Engineer: The target is the mRNA interferase MazF from Streptosporangiaceae: MIQLRTGGVYLYSPKGIDRERLMLVISAPGVVDSRRRFVTGLSVLSASDGDTLTVPITVDGARRYVNTTQPQRLIRDWFLDHHGSLSPRELEAVRAYRRLAEDL

The starting antibody Fv, with its heavy chain (HC) and light chain (LC) each numbered sequentially, is: VH: QVQLVQSGAEVKKPGASVKVSCKASGYTFTRADVHWVRQAPGQGLEWMGRIIVSSGYTKYAPRLQDRVTMTRDTSTSTVYMELSSLRSEDTAVYYCARSDFNEDSLYWGQGTTVTVSS VL: DVVMTQSPLSLPVTLGQPASISCKSSQSLLDSDGDTILHWFQQRPGQSPRRLIYKASNRDSGVPDRFSGSGSGTDFTLKISRVEAEDVGVYYCMQDLKYPLTFGQGTRLEIK

Predicted starting complex, target first:
Amino acid sequence: MIQLRTGGVYLYSPKGIDRERLMLVISAPGVVDSRRRFVTGLSVLSASDGDTLTVPITVDGARRYVNTTQPQRLIRDWFLDHHGSLSPRELEAVRAYRRLAEDL
Amino acid sequence: QVQLVQSGAEVKKPGASVKVSCKASGYTFTRADVHWVRQAPGQGLEWMGRIIVSSGYTKYAPRLQDRVTMTRDTSTSTVYMELSSLRSEDTAVYYCARSDFNEDSLYWGQGTTVTVSS
Amino acid sequence: DVVMTQSPLSLPVTLGQPASISCKSSQSLLDSDGDTILHWFQQRPGQSPRRLIYKASNRDSGVPDRFSGSGSGTDFTLKISRVEAEDVGVYYCMQDLKYPLTFGQGTRLEIK
């Protein structure tokens, strides 16, 4: 069983059986530390499509891009491996872009 | 530069097992998955399964799951595929292929010929 | 399982002419980000497979621009605008979205 943390990047298997993808957990610590079934995540992509709402990050020494526009409801039990965490600056950039995308 | 080097050709009898190795070099090994794909003579490609190197987590093709085992040794940057209860239809070239979750890239080993004959 | 069906299975082509290979999947290959998780491979005689196209339309590094991929949903096409002698081999589509990962049957490209 993997311990989730806000700002952590993980491998995630949709439906527990589908091809793994990198996901960033963005749920607040209270949600992450609870026993709730779901957390909110964002896709971690290998390339930017030029959208001003993608945030560059570094994962295991490789440049990646967080898609801030499509939050996804992720199931805790379908997370596999921890692949790094965002720096405080990276996480704050993601939060700022999330606020812009939601007009908050 | 990533390079995958597989172990040499094998000749086996029906009912035996074979263990093929796939050694990575020139790159960080632990943040990838390694797939095994086989190709019988004159036939197409068949996905056998994959191992997530960092965790050792495996997923196998349902047709093979009772006979295939994939393992890794991170200290030697090597992945292994073992196929048991060999049959003549298991005669094939076995390839390893590395996918790096942190980069959108794919690297193939040179292939290992396994011949199963009585 | 997701079934991948290629056509034609044999493709004789005159040198310098275009070639087109079709691949159909039994299920949509669209992921939650809107990417289509369909790849094309080339296998020259006696060699390991080589990825040409990833995610339906993106050429892999070092792949000539005469190769292009298109399609979405369940219908996909690999095109070679001008076939060269070095293009002889077998071409496979593969879906990389759902386990077990599956390949098409292959299309053998030959020069007439």

Analyst: All the structures and binding effects we discuss are computed predictions, not measurements.

Engineer: What does HC N102A do in CDR-H3?

Analyst: Predicted affinity is essentially unchanged. HC Asn102 only grazes target Leu22, and alanine only grazes target Asp60, Ala62 and Arg64. Neither seems to contribute much in this setting, so the starting design stays.

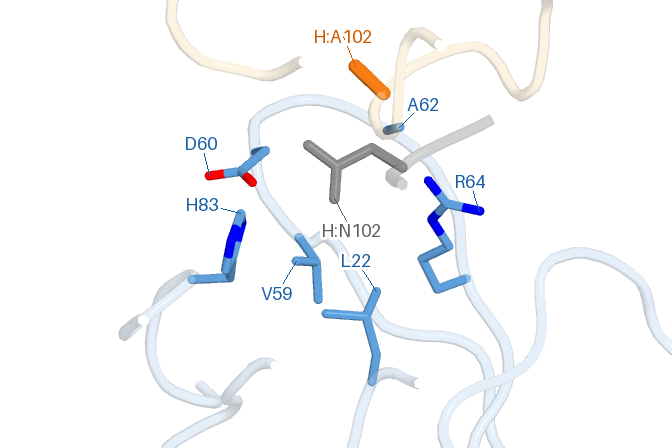
HC N102A is shown with the old side chain gray, the new one orange and target residues, including Leu22, Asp60, Ala62 and Arg64, blue. Only one of the repeated predictions is pictured each time, with dashes for its possible hydrogen bonds; only those that persist from model to model count as bonds in the text.

Engineer: And LC K98R, in CDR-L3?

Analyst: It is predicted to bind about as well. Like lysine, arginine forms a salt bridge with target Asp18 while sitting near the positive target Lys15. It adds packing against target Ile17, and LC Tyr99 gains a backbone hydrogen bond there, but the charge pattern is the same. Lysine stays.

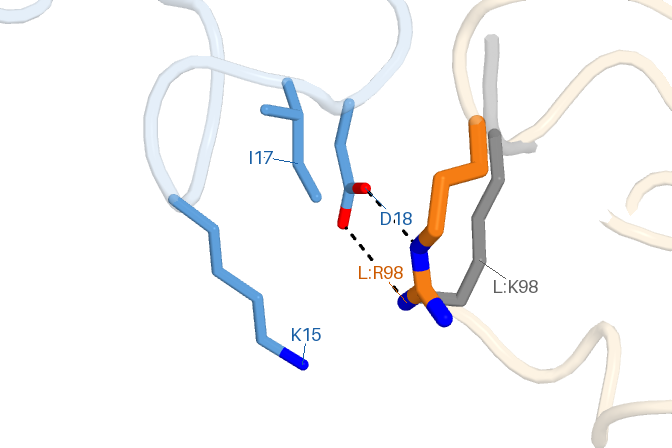
LC K98R is shown with target Lys15, Ile17 and Asp18.

Engineer: How does HC S99H, in CDR-H3, fare?

Analyst: Predicted affinity rises. Serine hardly reaches target Arg19, whereas histidine hydrogen bonds to it. The longer side chain probably closes the gap, offering a ring nitrogen as an acceptor. This becomes the best design so far.

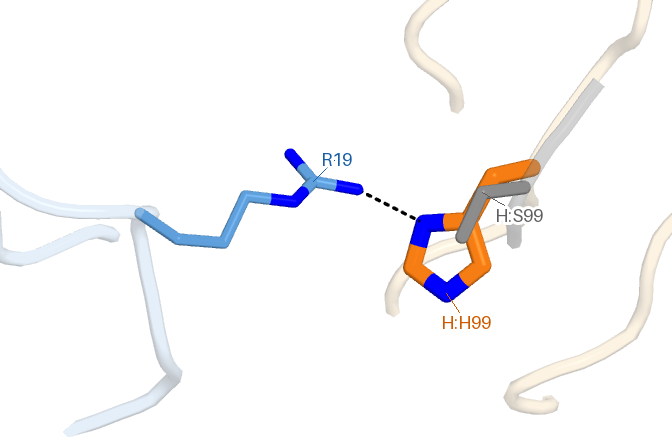
HC S99H is shown beside target Arg19.

Engineer: On that design, what about LC D96S in CDR-L3?

Analyst: Predicted affinity falls sharply. LC Asp96 lies against target Arg19 and forms a salt bridge with it. The serine variant yields no reliable model of the complex, so its contacts are unknown, but losing that charge pair is a likely cause. Aspartate stays.

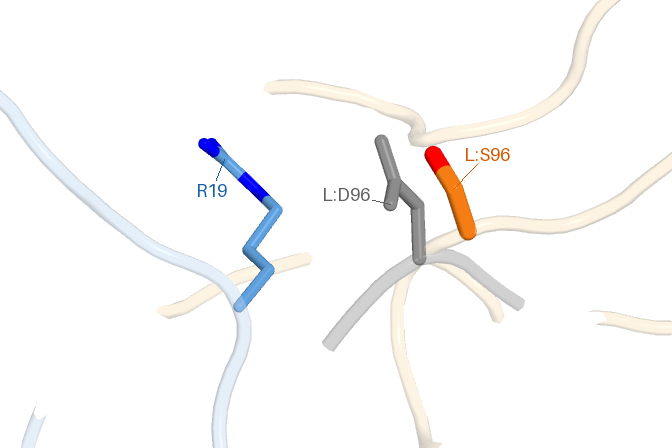
LC D96S is shown beside target Arg19.

Engineer: Suppose HC D33S, in CDR-H1, comes together with HC N102A.

Analyst: The pair is predicted to bind better. HC Asp33 has a salt bridge with target Arg19 but sits close to the negative target Glu20. Serine only brushes both, perhaps relieving repulsion at the price of the bridge. HC Ala102 trades asparagine's hydrogen bond to target Asp60, present in this background, for packing against target Val59, and keeps a backbone hydrogen bond to target Arg64.

Elsewhere, HC Arg50 no longer sits near the like charge of target Arg19, although HC His35 loses its hydrogen bond to that residue. This comparison cannot divide the credit, and both substitutions enter the best design so far.

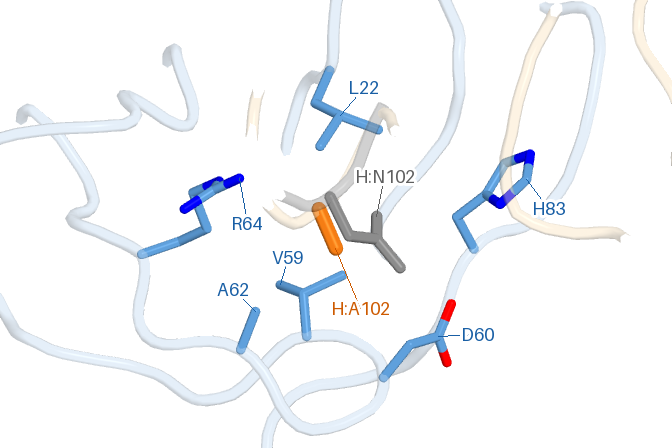
HC N102A is shown with target Val59, Asp60, Ala62 and Arg64.

Engineer: What happens with LC D33W, in CDR-L1?

Analyst: Predicted affinity decreases. LC Asp33 makes a salt bridge with target Arg21 and hydrogen bonds to target Ser43 and Gln72. Tryptophan instead rests against target Pro14, Arg21, Met23 and Gln72, and neighbouring LC Ser32 loses its hydrogen bonds to target Arg21 and Gln72. Added bulk apparently cannot repay the lost polar network, so aspartate remains.

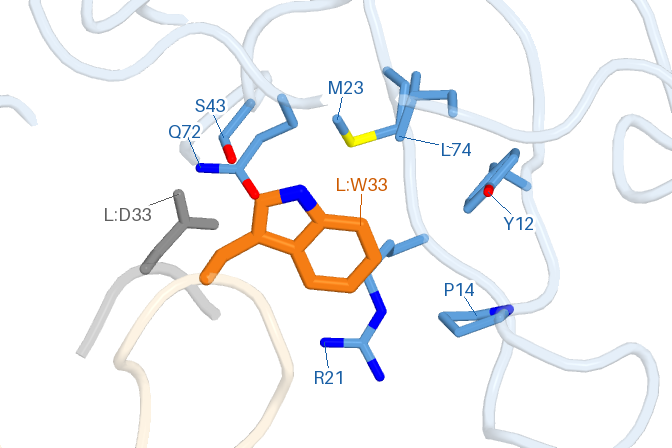
LC D33W is shown with target Pro14, Arg21, Met23, Ser43 and Gln72.

Engineer: And LC D33I, combined with HC Y27F in CDR-H1?

Analyst: That variant is predicted to bind worse. Isoleucine contacts target Arg21, Met23, Ser43 and Gln72 but cannot make aspartate's polar bonds, and LC Ser32 again loses its hydrogen bonds. HC position 27 has no lasting target contact with either ring. The LC change is the likelier cause, though it is not isolated, and neither is kept.

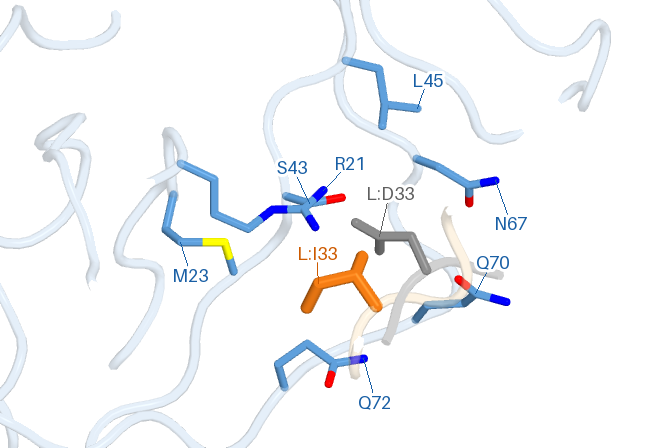
LC D33I is shown with target Arg21, Met23, Ser43 and Gln72.

Engineer: What if HC A102N puts the asparagine back?

Analyst: Predicted affinity falls. The backbone hydrogen bond to target Arg64 survives, but packing shifts from target Val59 to Ala62. Alanine's methyl group may suit the nonpolar valine better. That contact is absent when alanine makes no difference in the starting design, so its value seems to depend on the surrounding substitutions. Alanine stays.

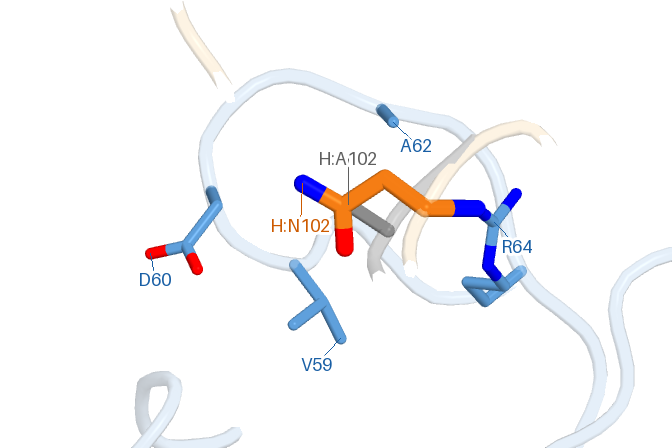
HC A102N is shown with target Val59, Asp60, Ala62 and Arg64.

Engineer: How about HC Y27H with HC R31T, both in CDR-H1?

Analyst: There is a large decrease in predicted affinity. Threonine still touches target Asp60 but lacks arginine's hydrogen bond to its backbone, while HC position 27 still makes no steady contact. Farther away, HC Asp104 loses its hold on target Ser46, and LC Asp31 its salt bridge with target Arg21. This suggests a wider shift that either substitution could cause. Both are dropped.

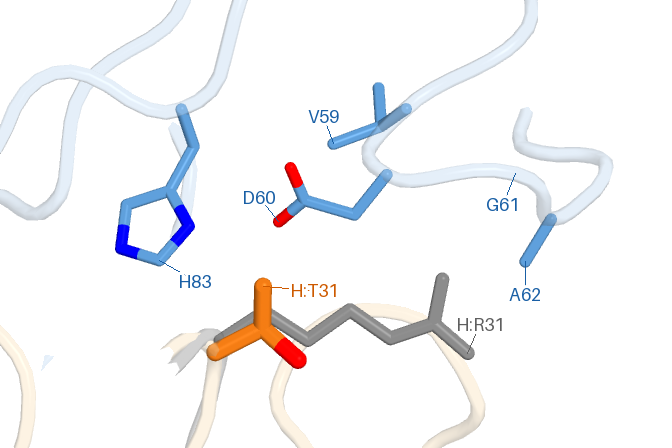
HC R31T is shown with target Val59, Asp60 and His83.

Engineer: What comes of HC F101Q in CDR-H3, plus LC D33S?

Analyst: Together they are predicted to bind far worse. HC Phe101 lies against target Leu11, Glu20 and His83. Glutamine touches target Leu11, Leu22 and His83 and adds a backbone hydrogen bond to target Arg64, but puts a polar amide in place of a hydrophobic ring. LC Ser33 keeps the hydrogen bonds to target Ser43 and Gln72 without the salt bridge to Arg21. Either loss could matter, and neither substitution is retained.

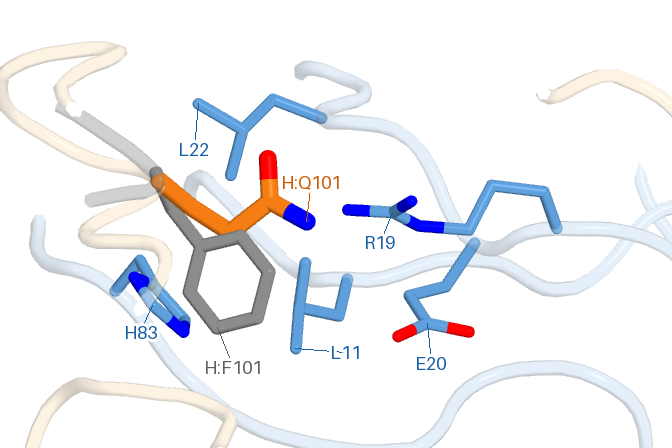
HC F101Q is shown with target Leu11, Glu20, Leu22 and His83.

Engineer: And LC D33K alone?

Analyst: Predicted affinity falls steeply. Lysine only skims target Ser43, Leu45 and Gln72, and aspartate's polar bonds are gone. LC Asp31 also loses its salt bridge with target Arg21, and HC Asp104 its contact with target Ser46. A positive charge probably fits poorly near that arginine, and gains elsewhere, including a salt bridge from LC Lys98 to target Asp18, do not compensate. Aspartate stays.

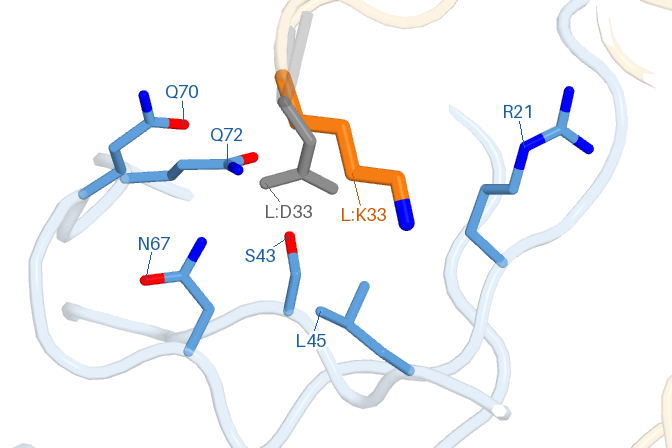
LC D33K is shown with target Arg21, Ser43, Leu45 and Gln72.

Engineer: What does LC Y99V do in CDR-L3?

Analyst: It is predicted to bind much worse. Tyrosine lies along target Asp18 and Arg19 and hydrogen bonds to target Glu20. Valine has neither the reach nor the hydroxyl, which may explain the result, but its complex is too uncertain to describe. Tyrosine is kept.

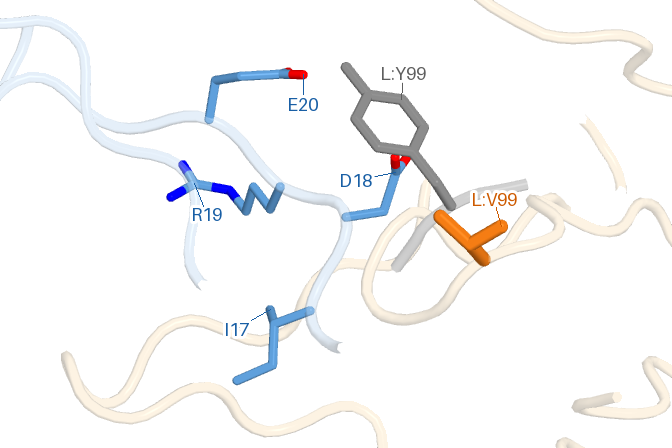
LC Y99V is shown with target Asp18, Arg19 and Glu20.

Engineer: How does HC F101M compare?

Analyst: Predicted affinity decreases. Methionine keeps the packing with target Leu11 and His83 and gains a backbone hydrogen bond to target Arg64, but loses contact with Glu20. HC Arg31 and LC Asp33 also rearrange their polar bonds. A flexible chain may cover this patch less well than a flat ring, and phenylalanine stays.

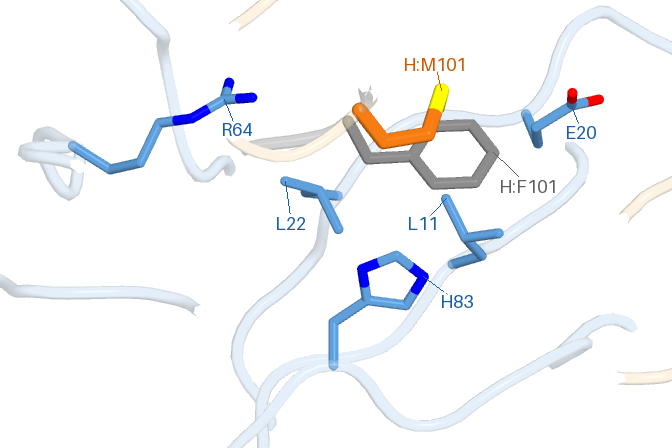
HC F101M is shown with target Leu11, Glu20, Arg64 and His83.

Engineer: What about HC S55I, in CDR-H2?

Analyst: Predicted affinity increases. Serine scarcely meets target Asp81 in this background, whereas isoleucine packs against both Asp81 and Leu80, plausibly burying more nonpolar surface. HC Arg31 also exchanges its bond to the backbone of target Asp60 for a salt bridge, bonds to the backbone of target His82 and contacts His83. Much of that shift also appears in the unfavorable HC Phe101 variants, so isoleucine's packing is the likelier explanation. This is now the best design so far.

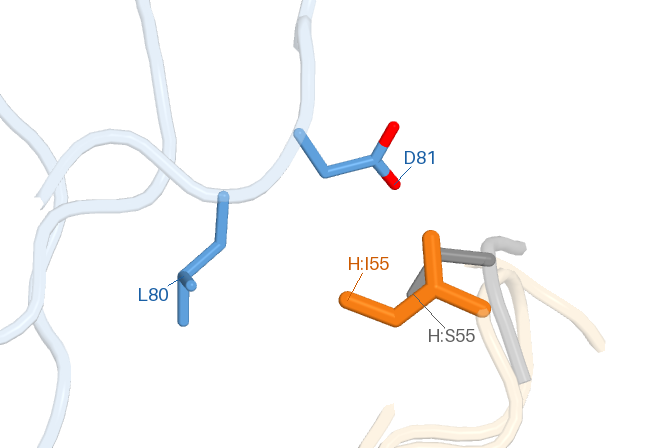
HC S55I is shown with target Leu80 and Asp81.

Engineer: And HC Y57N, in the same loop?

Analyst: Predicted affinity falls a long way. Tyrosine rests on target Leu80, while asparagine makes no persistent target contact. The short polar side chain presumably leaves the leucine less covered, so tyrosine remains.

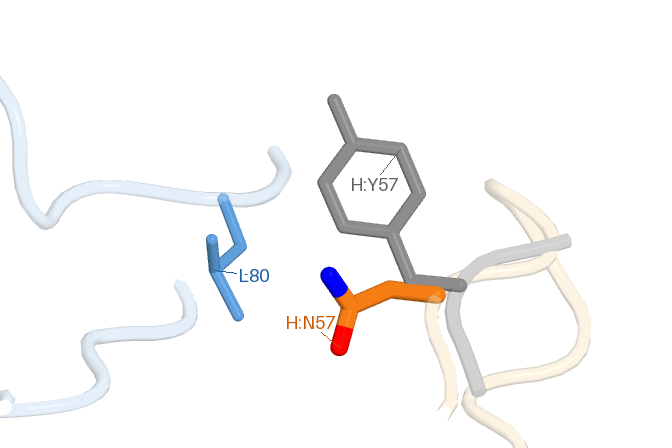
HC Y57N is shown beside target Leu80.

Engineer: What follows from HC R50H in CDR-H2 with LC L97E in CDR-L3?

Analyst: This variant is predicted to bind far worse. HC Arg50 forms a salt bridge with target Glu20, which histidine hardly reaches. LC Glu97 gains a salt bridge with target Arg21 but lacks leucine's backbone pairing with target Arg19. HC His99 also loses its hydrogen bond to that Arg19, and LC Asp96 its packing there. Disruption around this target loop probably outweighs the new bridge, though neither substitution can be singled out. Both are dropped.

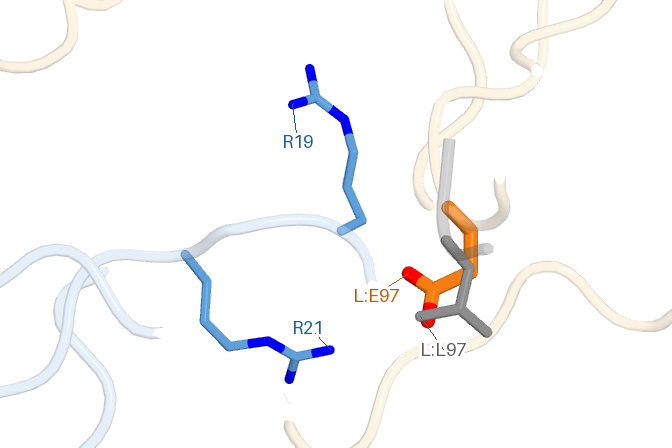
LC L97E is shown with target Arg19 and Arg21.

Engineer: How does LC N58D, in CDR-L2, fare?

Analyst: Predicted affinity holds about level. Neither residue makes a steady target contact, so the added charge appears to have no partner. Asparagine stays.

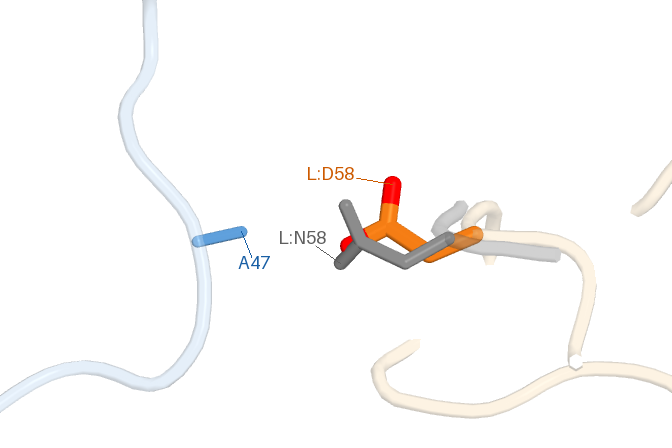
LC N58D is shown with target Ala47.

Engineer: Which design is best overall?

Analyst: The one carrying HC D33S, S55I, S99H and N102A, with the LC unchanged. It is predicted to bind far better than the start, and its interface is modelled with confidence.

Its sequence is: VH: QVQLVQSGAEVKKPGASVKVSCKASGYTFTRASVHWVRQAPGQGLEWMGRIIVSIGYTKYAPRLQDRVTMTRDTSTSTVYMELSSLRSEDTAVYYCARHDFAEDSLYWGQGTTVTVSS VL: DVVMTQSPLSLPVTLGQPASISCKSSQSLLDSDGDTILHWFQQRPGQSPRRLIYKASNRDSGVPDRFSGSGSGTDFTLKISRVEAEDVGVYYCMQDLKYPLTFGQGTRLEIK

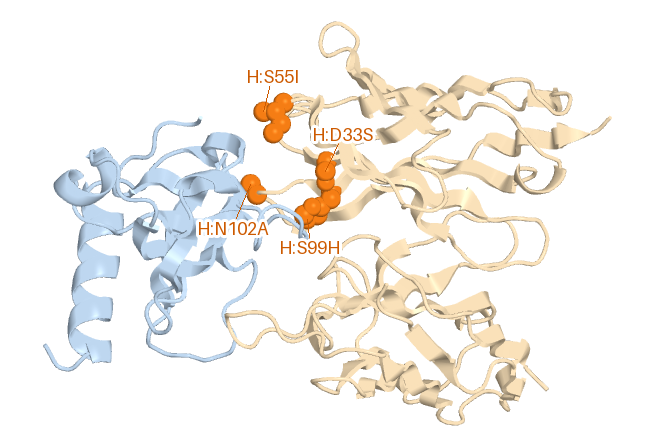
The whole final complex is shown with the target pale blue, the binder pale orange and side chains that differ from the start as orange spheres.

Engineer: What does this target want from a binder?

Analyst: The predictions favor complementary partners for the target's charged stretch from Asp18 to Arg21. Target Arg19 takes an acid at LC 96, a hydrogen-bonding histidine at HC 99 and backbone pairing from LC Leu97. Target Glu20 takes HC Arg50 and LC Tyr99. Around target Arg21, Ser43 and Gln72, small acidic or polar residues fit: LC Asp31, Ser32 and Asp33, although in the final model LC Asp33 makes hydrogen bonds without its salt bridge.

They also favor covering nonpolar patches, with aromatic HC Phe101 on target Leu11 and His83, HC Ile55 and Tyr57 on target Leu80, and small HC Ala102 on target Val59. Long, basic HC Arg31 and neutral HC Ser33 belong to the favored design, though the evidence for each comes from paired substitutions.

They disfavor hydrophobic or positive residues at LC 33, removing the acid at LC 96, and replacing the rings at HC 57, HC 101 or LC 99. New contacts seem to help most where a short side chain leaves a gap, and least where they displace an existing polar network.